# Reading a nanobody interface with HemY

The target is the heme biosynthesis protein HemY from a Tissierellia bacterium, possibly a single domain of it: MLINTTKETVDEIKKVIEEYPEEGSCVRIFLAGMGCSGPAFGLALDERGEKDLYYESEGQGFVMESSFYEEYGDFNIEYADGGYIVRPVNAPAAFNGCASCAGGCN

The starting binder is a 120-residue nanobody (VHH): QVQLQESGGGLVQAGGSLRLSCAASGSNIGRYSIGWYRQAPGKEREFVAGITRIGNTTYADSVKGRFTISRDNDTVYLQMNSLKPEDTAVYYCAAIRVRLDSPGERRPYWGQGTQVTVSS

Co-folded model of the target and the binder:
Amino acid sequence: MLINTTKETVDEIKKVIEEYPEEGSCVRIFLAGMGCSGPAFGLALDERGEKDLYYESEGQGFVMESSFYEEYGDFNIEYADGGYIVRPVNAPAAFNGCASCAGGCN
Amino acid sequence: QVQLQESGGGLVQAGGSLRLSCAASGSNIGRYSIGWYRQAPGKEREFVAGITRIGNTTYADSVKGRFTISRDNDTVYLQMNSLKPEDTAVYYCAAIRVRLDSPGERRPYWGQGTQVTVSS
């Protein structure tokens, strides 16, 4: 697992960690939404669990579930213009997220 | 998108026990830390106990050794033993997640509260 990021991005992340120290010191990359237009990814403070892959980039720990990594691969994370851009390095093949949400998202 | 419902409150004599339940539902609820807070009349809401996504627990000093928080899937329990009159309060369940990409979503979701009254 590789996470491409910048020192500027990590500096912004550490400000949030200092504000919420009890919410974890790792950044979790996760699926924030799944619609017919494709996956959307998010970032949250978290702790490393048993099913997580871990990678340290620019002095900041990143985690994601191993099954999530198998589907989406490595990530680029950049803080720019007051927001985070979270994108897989390689685009996913075909989108099929609505099928997995048949009857509603759980 | 998170809904919380507390139950298990009531009247109990000092030294007694109660078990509170917090039923949580919603999108990605498994990614939230869940905690119990309480508010006595005329006082600010204060932290009681919390449990993270992976089961790590934290307690306020005033309840350590008497209260136990636990999590079973989407339900969080607060076992309250050796209750004292000063534990009298409305107890609230709260769910929190700190998203970096959505700063406006860092506020806790709150339940409606359940009354706990400890008589002397």
């Amino acid at each position: 697992m590789l996470i491409n990021t910048t020192k500027e991005t990590v500096d912004e992340i550490k400000k949030v960690i200092e504000e919420y120290p009890e919410e974890g010191s790792c950044v979790r990359i996760f699926l924030a939404g799944m619609g017919c237009s494709g996956p959307a990814f998010g970032l949250a403070l978290d702790e490393r669990g048993e099913k997580d892959l871990y990678y340290e980039s620019e002095g900041q720990g990143f985690v994601m579930e191993s099954s999530f990594y198998e589907e989406y691969g490595d990530f680029n994370i950049e803080y720019a213009d007051g927001g985070y851009i979270v994108r897989p390095v390689n685009a996913p093949a075909a989108f099929n997220g609505c099928a997995s949400c048949a009857g509603g998202c759980n | 998108q998170v809904q919380l419902q507390e139950s298990g409150g009531g009247l109990v004599q000092a030294g007694g026990s109660l078990r509170l339940s917090c039923a949580a539902s919603g999108s990605n609820i498994g990614r939230y830390s869940i905690g119990w807070y309480r508010q006595a009349p005329g006082k600010e809401r204060e932290f009681v106990a919390g449990i993270t996504r992976i089961g790590n627990t934290t307690y306020a000093d005033s309840v350590k050794g008497r209260f136990t928080i636990s999590r079973d899937n989407d339900t969080v329990y607060l076992q309250m033993n050796s209750l004292k009159p000063e534990d009298t309060a409305v107890y609230y369940c709260a769910a929190i997640r700190v998203r970096l990409d959505s700063p406006g979503e860092r506020r806790p979701y709150w339940g409606q509260g359940t009354q706990v009254t400890v008589s002397s």

The site has a hydrophobic patch and an acidic rim. Binder CDR3 residues V98 and L100 form backbone hydrogen bonds with target strand residues L45 and L43, and L100 reaches into the patch around target I13, V16, V27 and Y84. On the rim, CDR2 meets target D46 and E47, while CDR1 meets target E23.

The structures and binding effects described here, however plausible, are computed predictions and have not been measured. Numbering runs sequentially along each chain, without an antibody scheme. Mutations are always in the binder, and each variant is compared with the parent sequence, the best design so far.

## The CDR2 contacts and the CDR3 strand

Q: How is T52H/R53Y predicted to fare against the target compared with the parent sequence?

A: It fares worse. In the parent's CDR2, T52 hydrogen-bonds to target E47 and R53 forms a salt bridge with target D46. The variant has no reliable placement. Trading a small hydroxyl and a positive charge for two rings plausibly suits this acidic rim poorly.

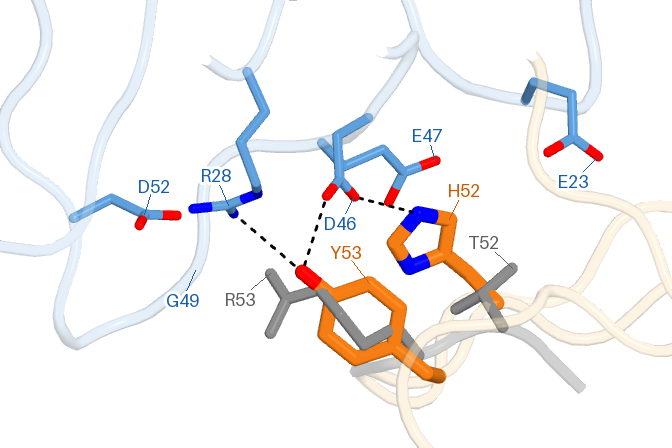
T52H/R53Y near target D46 and E47, with old side chains in gray, new ones in orange and target residues in blue. Each close-up shows one of several predicted models, with close polar atoms joined by dashes; only those that persist from model to model count as bonds in the text.

Q: In predicted binding, is R99E/D101G an improvement or a regression?

A: A regression. In CDR3, R99 lies against target F30, and D101 touches target G42 and hydrogen-bonds to the backbone of target L43. The variant's position is uncertain. Reversing one charge and introducing a flexible glycine could each unsettle this stretch.

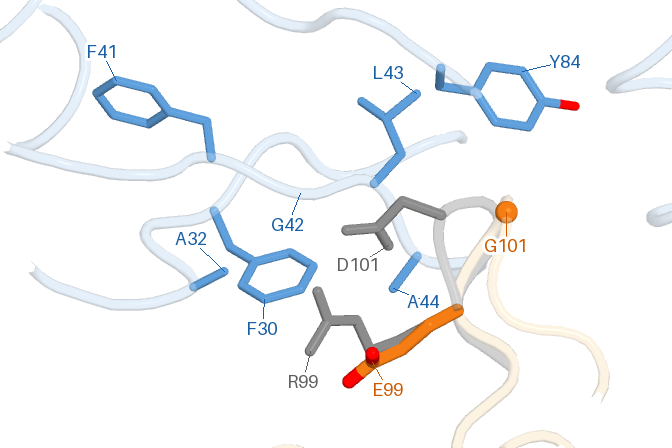
R99E/D101G near target F30, G42 and L43.

Q: After I96V/D101E, is the binder predicted to attach better than before?

A: No, about as before, so the parent stays. V96 in CDR3 rests against target E23, which I96 only grazed. The longer E101 keeps the contacts with target G42 and L43 and also reaches target Y84, without an overall gain.

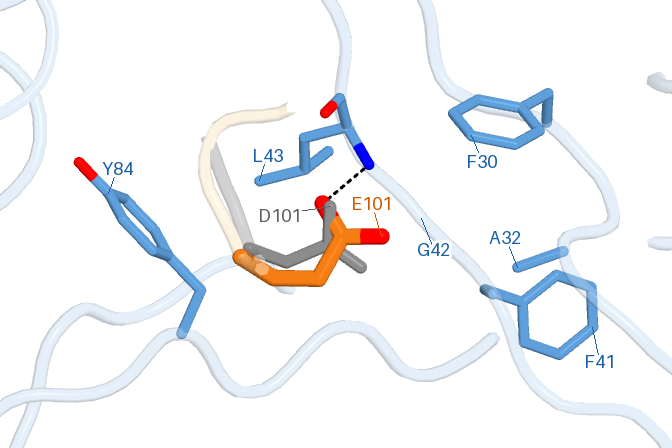
D101E near target G42, L43 and Y84.

Q: Is G30R/I96L expected to enhance or reduce affinity?

A: It is expected to enhance it, and becomes the parent sequence. L96 settles against target E23, and binder R53 gains contact with target D46. Position 30 in CDR1 has no lasting target contact either way. V96 also reached target E23, so that contact alone hardly explains the gain.

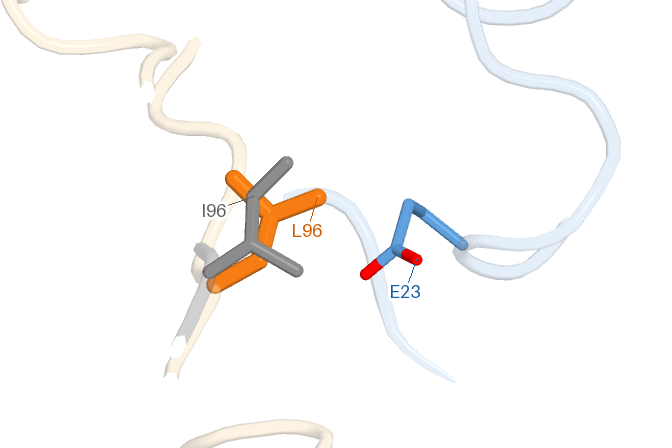
I96L beside target E23.

Q: Is complex formation predicted to be favoured or disfavoured by V98Y/L100I?

A: Strongly disfavoured. V98 fits among target Y20, E23 and L45, while L100 occupies the hydrophobic patch. No dependable binding mode emerges for the variant. Tyrosine may crowd the space that valine fills, although the altered branching at position 100 could contribute.

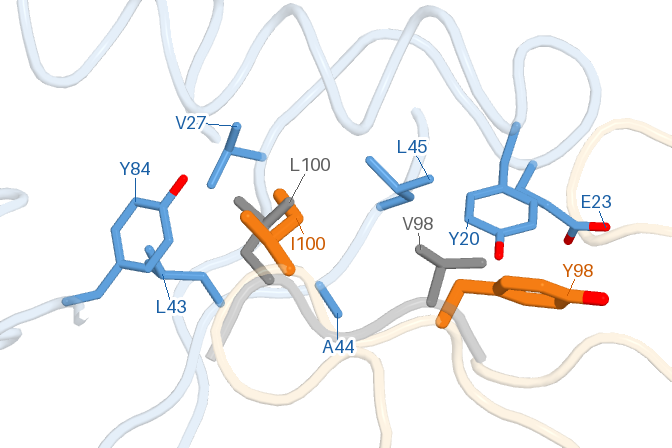
V98Y/L100I among target Y20, E23, V27, L43 and L45.

Q: How does V98D/R99K fare against the target in the prediction?

A: Far worse, with no trustworthy placement. Aspartate would put a negative charge between hydrophobic target L45 and acidic target E23. That seems a likelier problem than lysine, which keeps the charge of R99 beside target F30.

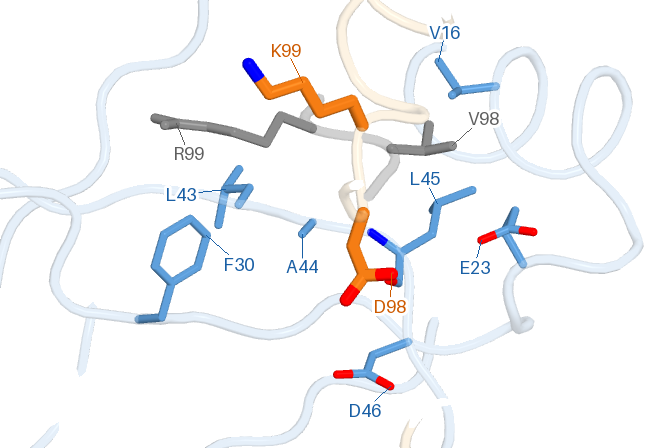
V98D/R99K, laid onto the earlier design's pose, near target E23, F30 and L45.

Q: Is L100F/D101K a modelled improvement or regression in binding?

A: A large regression. Leucine fits among target I13, V16, V27, L43, L45 and Y84, where a rigid phenyl ring may be too large. Lysine also reverses the charge beside the backbone of target L43. The variant's pose is too uncertain to separate these explanations.

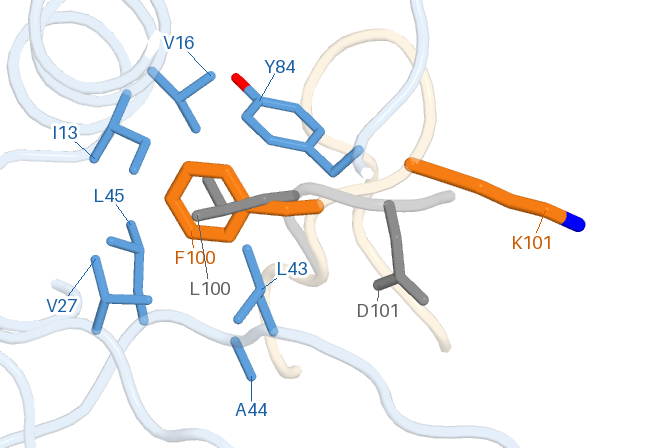
L100F/D101K near target I13, V16, V27, L43 and Y84.

## The loop flanks and the hydrophobic patch

Q: Is the binder expected to attach better after R31P/R106S?

A: No, less well. R31 in CDR1 now only brushes target L31, while R106 in CDR3 lies across target V16 and Y20. The variant cannot be placed reliably. Serine is probably too short to cover that surface, and proline may distort CDR1.

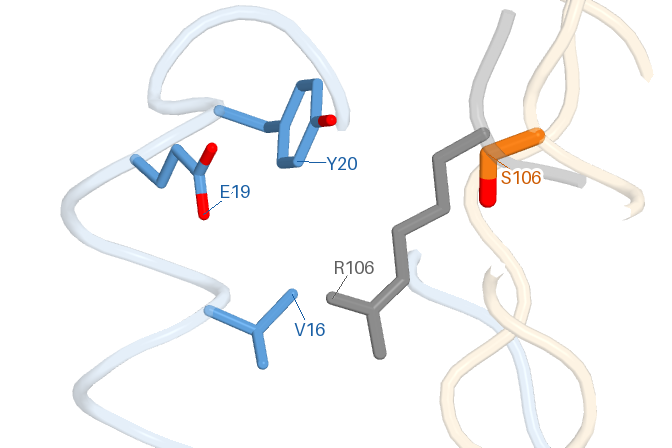
R106S near target V16, E19 and Y20.

Q: Should T52V/R99Y be expected to raise or lower affinity?

A: It is expected to lower it. Valine resembles threonine but lacks its hydroxyl, so the hydrogen bond to target E47 disappears, leaving a faint contact with target E22. Y99 touches target F30 and A44. Binder R97 gains a salt bridge to target D46 but leaves target F30, and R53 loses its close fit against target D46. The missing hydroxyl is a plausible cause.

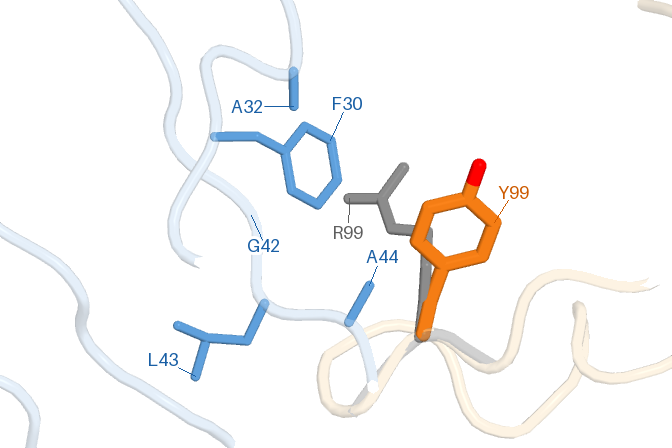
R99Y near target F30 and A44.

Q: Does the model favour or disfavour complex formation with I54R/V98A?

A: It strongly disfavours it and finds no convincing pose. I54 in CDR2 rests against target E47, where arginine would seem electrostatically suitable. Alanine, however, would leave a gap among target Y20, E23 and L45, making it the likelier liability.

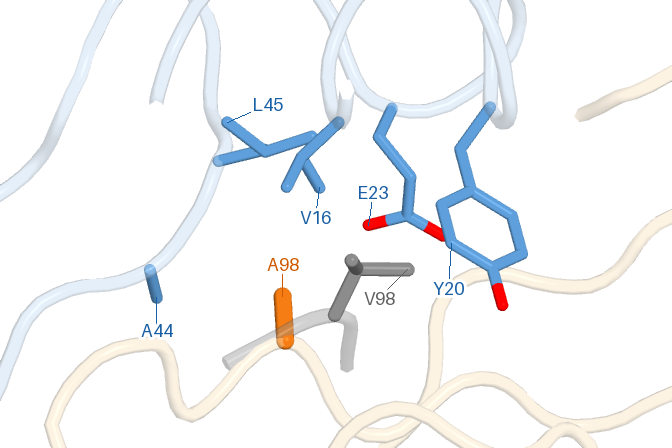
V98A near target Y20, E23 and L45.

Q: Compared with the parent sequence, how is I54F/R99T predicted to fare?

A: Far worse, and its placement is unresolved. Phenylalanine brings a bulky ring toward acidic target E47, and threonine may be too short to cover target F30 as R99 does. Either could be responsible.

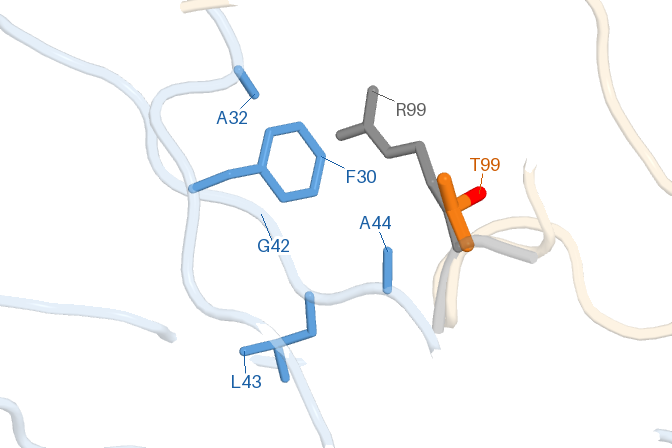
R99T near target F30 and A44.

Q: For computed binding, is L96Y/L100I a step forward or back?

A: A step back. Y96 adds a hydrogen bond to target E23, and I100 keeps leucine's contacts while adding target A44. Yet binder T52 loses its hydrogen bond to target E47, and R106 leaves target V16. Local gains apparently come at a cost elsewhere. Since I100 can fit, V98Y becomes the stronger suspect in V98Y/L100I.

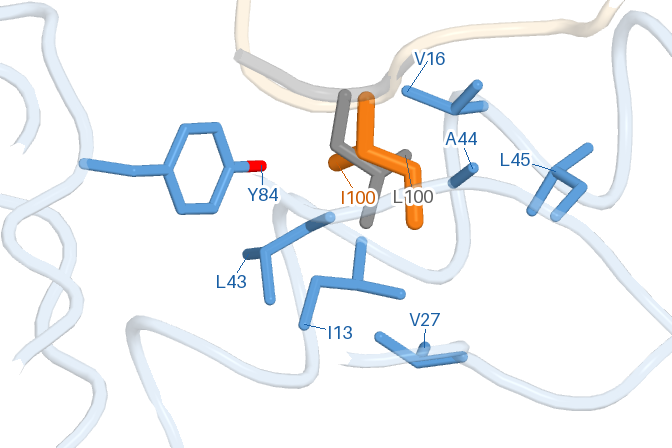
L100I among target I13, V16, V27, L43, A44, L45 and Y84.

Q: With R97K/D101T, does the modelled binder attach better?

A: No, much less well. In the parent's CDR3, R97 contacts target F30 and A44, and D101 hydrogen-bonds to the backbone of target L43. The variant has no settled pose. Lysine keeps the charge and threonine can still hydrogen-bond, so the contacts do not explain such a large drop.

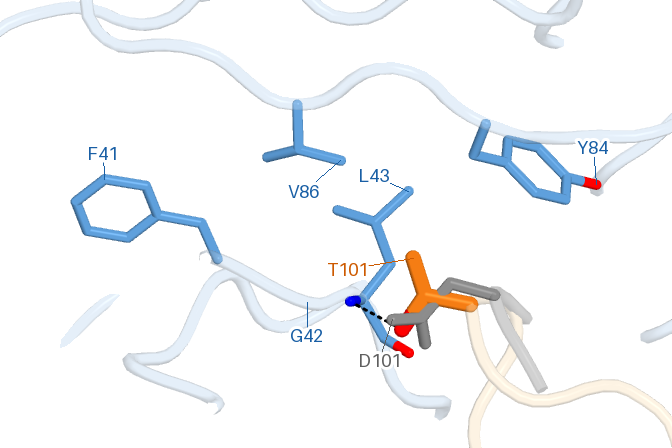
D101T near target G42, L43 and Y84.

## The acidic rim and the adjoining strand

Q: Is I54K/G104A expected to be affinity-enhancing or affinity-reducing?

A: Enhancing, and both mutations are carried forward. K54 stays against target E47 and adds a hydrogen bond through its own backbone; its charge plausibly suits the rim. Position 104 in CDR3 remains without a stable target contact. Binder S33 gains contacts with target E22 and E23, while R53, L96 and R97 lose packing against target D46, E23 and F30, respectively. The interface seems to shift, and neither mutation can take sole credit.

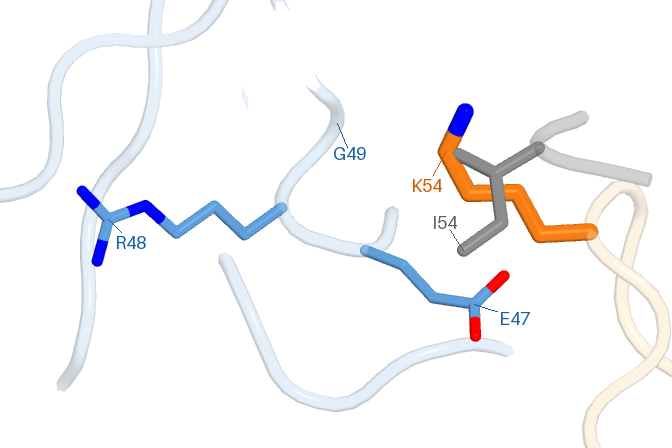
I54K beside target E47, R48 and G49.

Q: Is the predicted complex favoured or disfavoured by L96T/R97K?

A: Favoured, giving a new parent sequence. L96 now lies against target Y20 and E22; threonine keeps both contacts and adds a hydrogen bond to target E22. K97 only skims target E23, giving up the salt bridge R97 had to target D46 but also its proximity to like-charged target R28. Binder T52 and T58 lose contacts with target E23 and P21, respectively. The new hydroxyl may outweigh these losses.

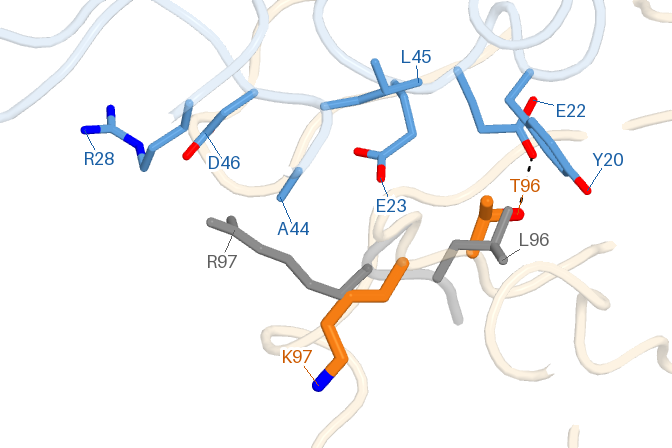
L96T/R97K near target Y20, E22, E23, R28 and D46.

Q: How is K97R/D101T predicted to fare against this parent?

A: Better, and it becomes the parent sequence. The restored R97, like lysine, hardly meets target E23. T101 keeps the hydrogen bond to the backbone of target L43 and now nestles against that residue as well as target G42, although binder R106 loses its contacts with target Y20. A neutral, branched side chain plausibly suits the strand. Both mutations of R97K/D101T have now appeared in improved variants, so their effects seem to depend on context.

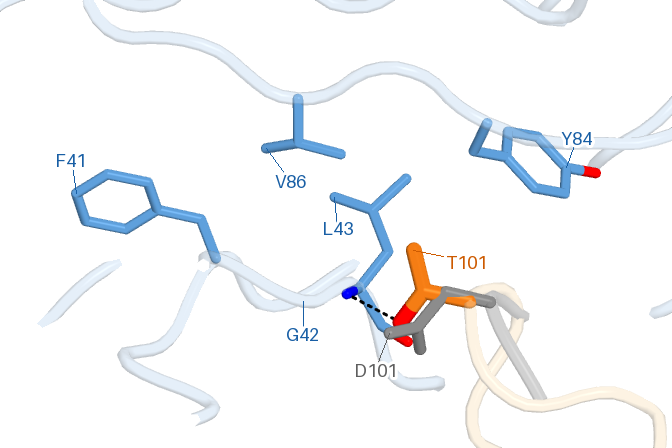
D101T beside target F41, G42 and L43.

Q: In predicted binding, does T52K/V98W improve on the parent or regress?

A: It regresses sharply, with no credible pose. Lysine replaces the hydroxyl that bonds to target E47, and tryptophan is probably too large for valine's place among target Y20, E23 and L45. Positive charge near the rim does not guarantee a gain.

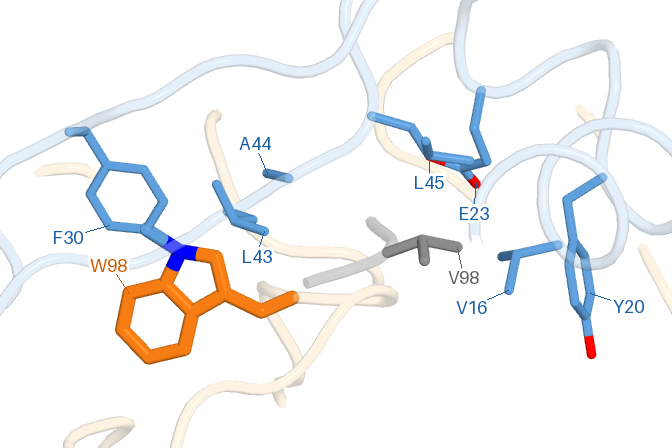
V98W near target Y20, E23 and L45.

Q: After R53Y/R99L, is the binder predicted to attach more firmly?

A: No, far less firmly, and its position is uncertain. Tyrosine cannot make the salt bridge from R53 to target D46, a loss shared with T52H/R53Y. R99 now has only glancing contact with target F30, L43 and A44, so the contacts say little about leucine's part.

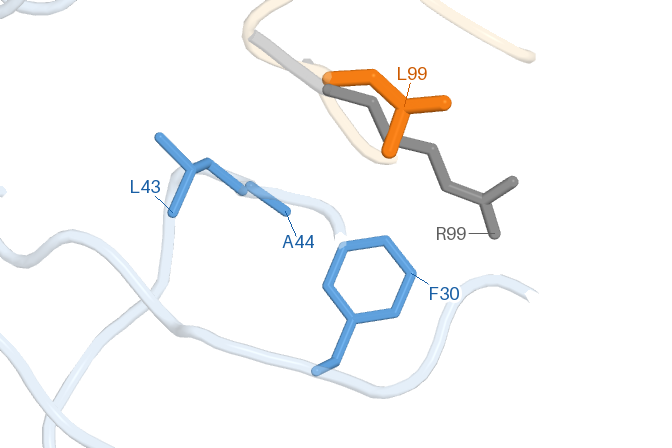
R99L near target F30, L43 and A44.

Q: Is R99L/L100Y expected to enhance or reduce affinity?

A: It is expected to reduce it greatly, and no reliable complex emerges. Tyrosine would force a large ring and a hydroxyl into the hydrophobic patch that L100 fills. This echoes L100F/D101K, though R99L may share the blame.

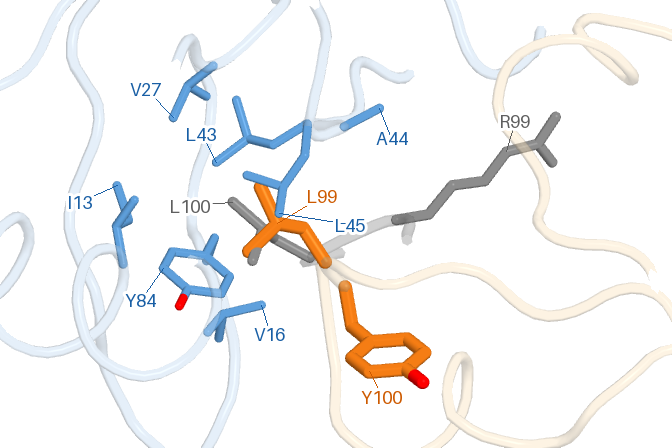
R99L/L100Y near target I13, V16, V27, L43, L45 and Y84.

## What the target asks of a binder

The best design carries G30R/I54K/I96T/D101T/G104A and is predicted to bind far better than the start, with a confidently modelled interface: QVQLQESGGGLVQAGGSLRLSCAASGSNIRRYSIGWYRQAPGKEREFVAGITRKGNTTYADSVKGRFTISRDNDTVYLQMNSLKPEDTAVYYCAATRVRLTSPAERRPYWGQGTQVTVSS

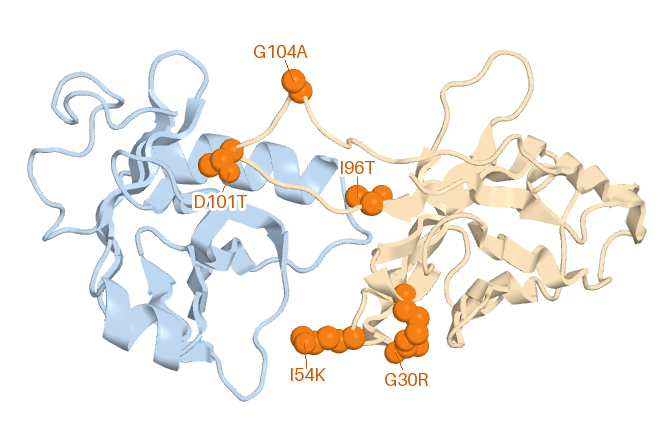
The final complex, with the target in pale blue, the binder in pale orange and side chains that differ from the start as orange spheres.

The predictions favour a CDR3 that pairs with the target strand and presents moderately sized aliphatic side chains: V98 among target Y20, E23 and L45, and L100 in the hydrophobic patch. Beside them, T101 offers a compact hydrogen-bonding group to the backbone of target L43.

On the acidic rim, they favour well-placed hydrogen-bond donors and positive charge. Binder T52, N56 and K54 meet target E47, and R53 pairs with target D46. Binder S33, T96 and framework Y37 hydrogen-bond around target E22 and E23, while framework F47 covers target P21 and binder P108 rests against target Y20.

The predictions argue against aromatic, acidic or very small residues at binder position 98, rings at 100, and losing the hydroxyl at 52 or the charge at 53. Every variant replacing R99 also fares worse, despite its modest contacts. Because mutations come in pairs, these preferences remain inferences, and each is best judged within the whole interface.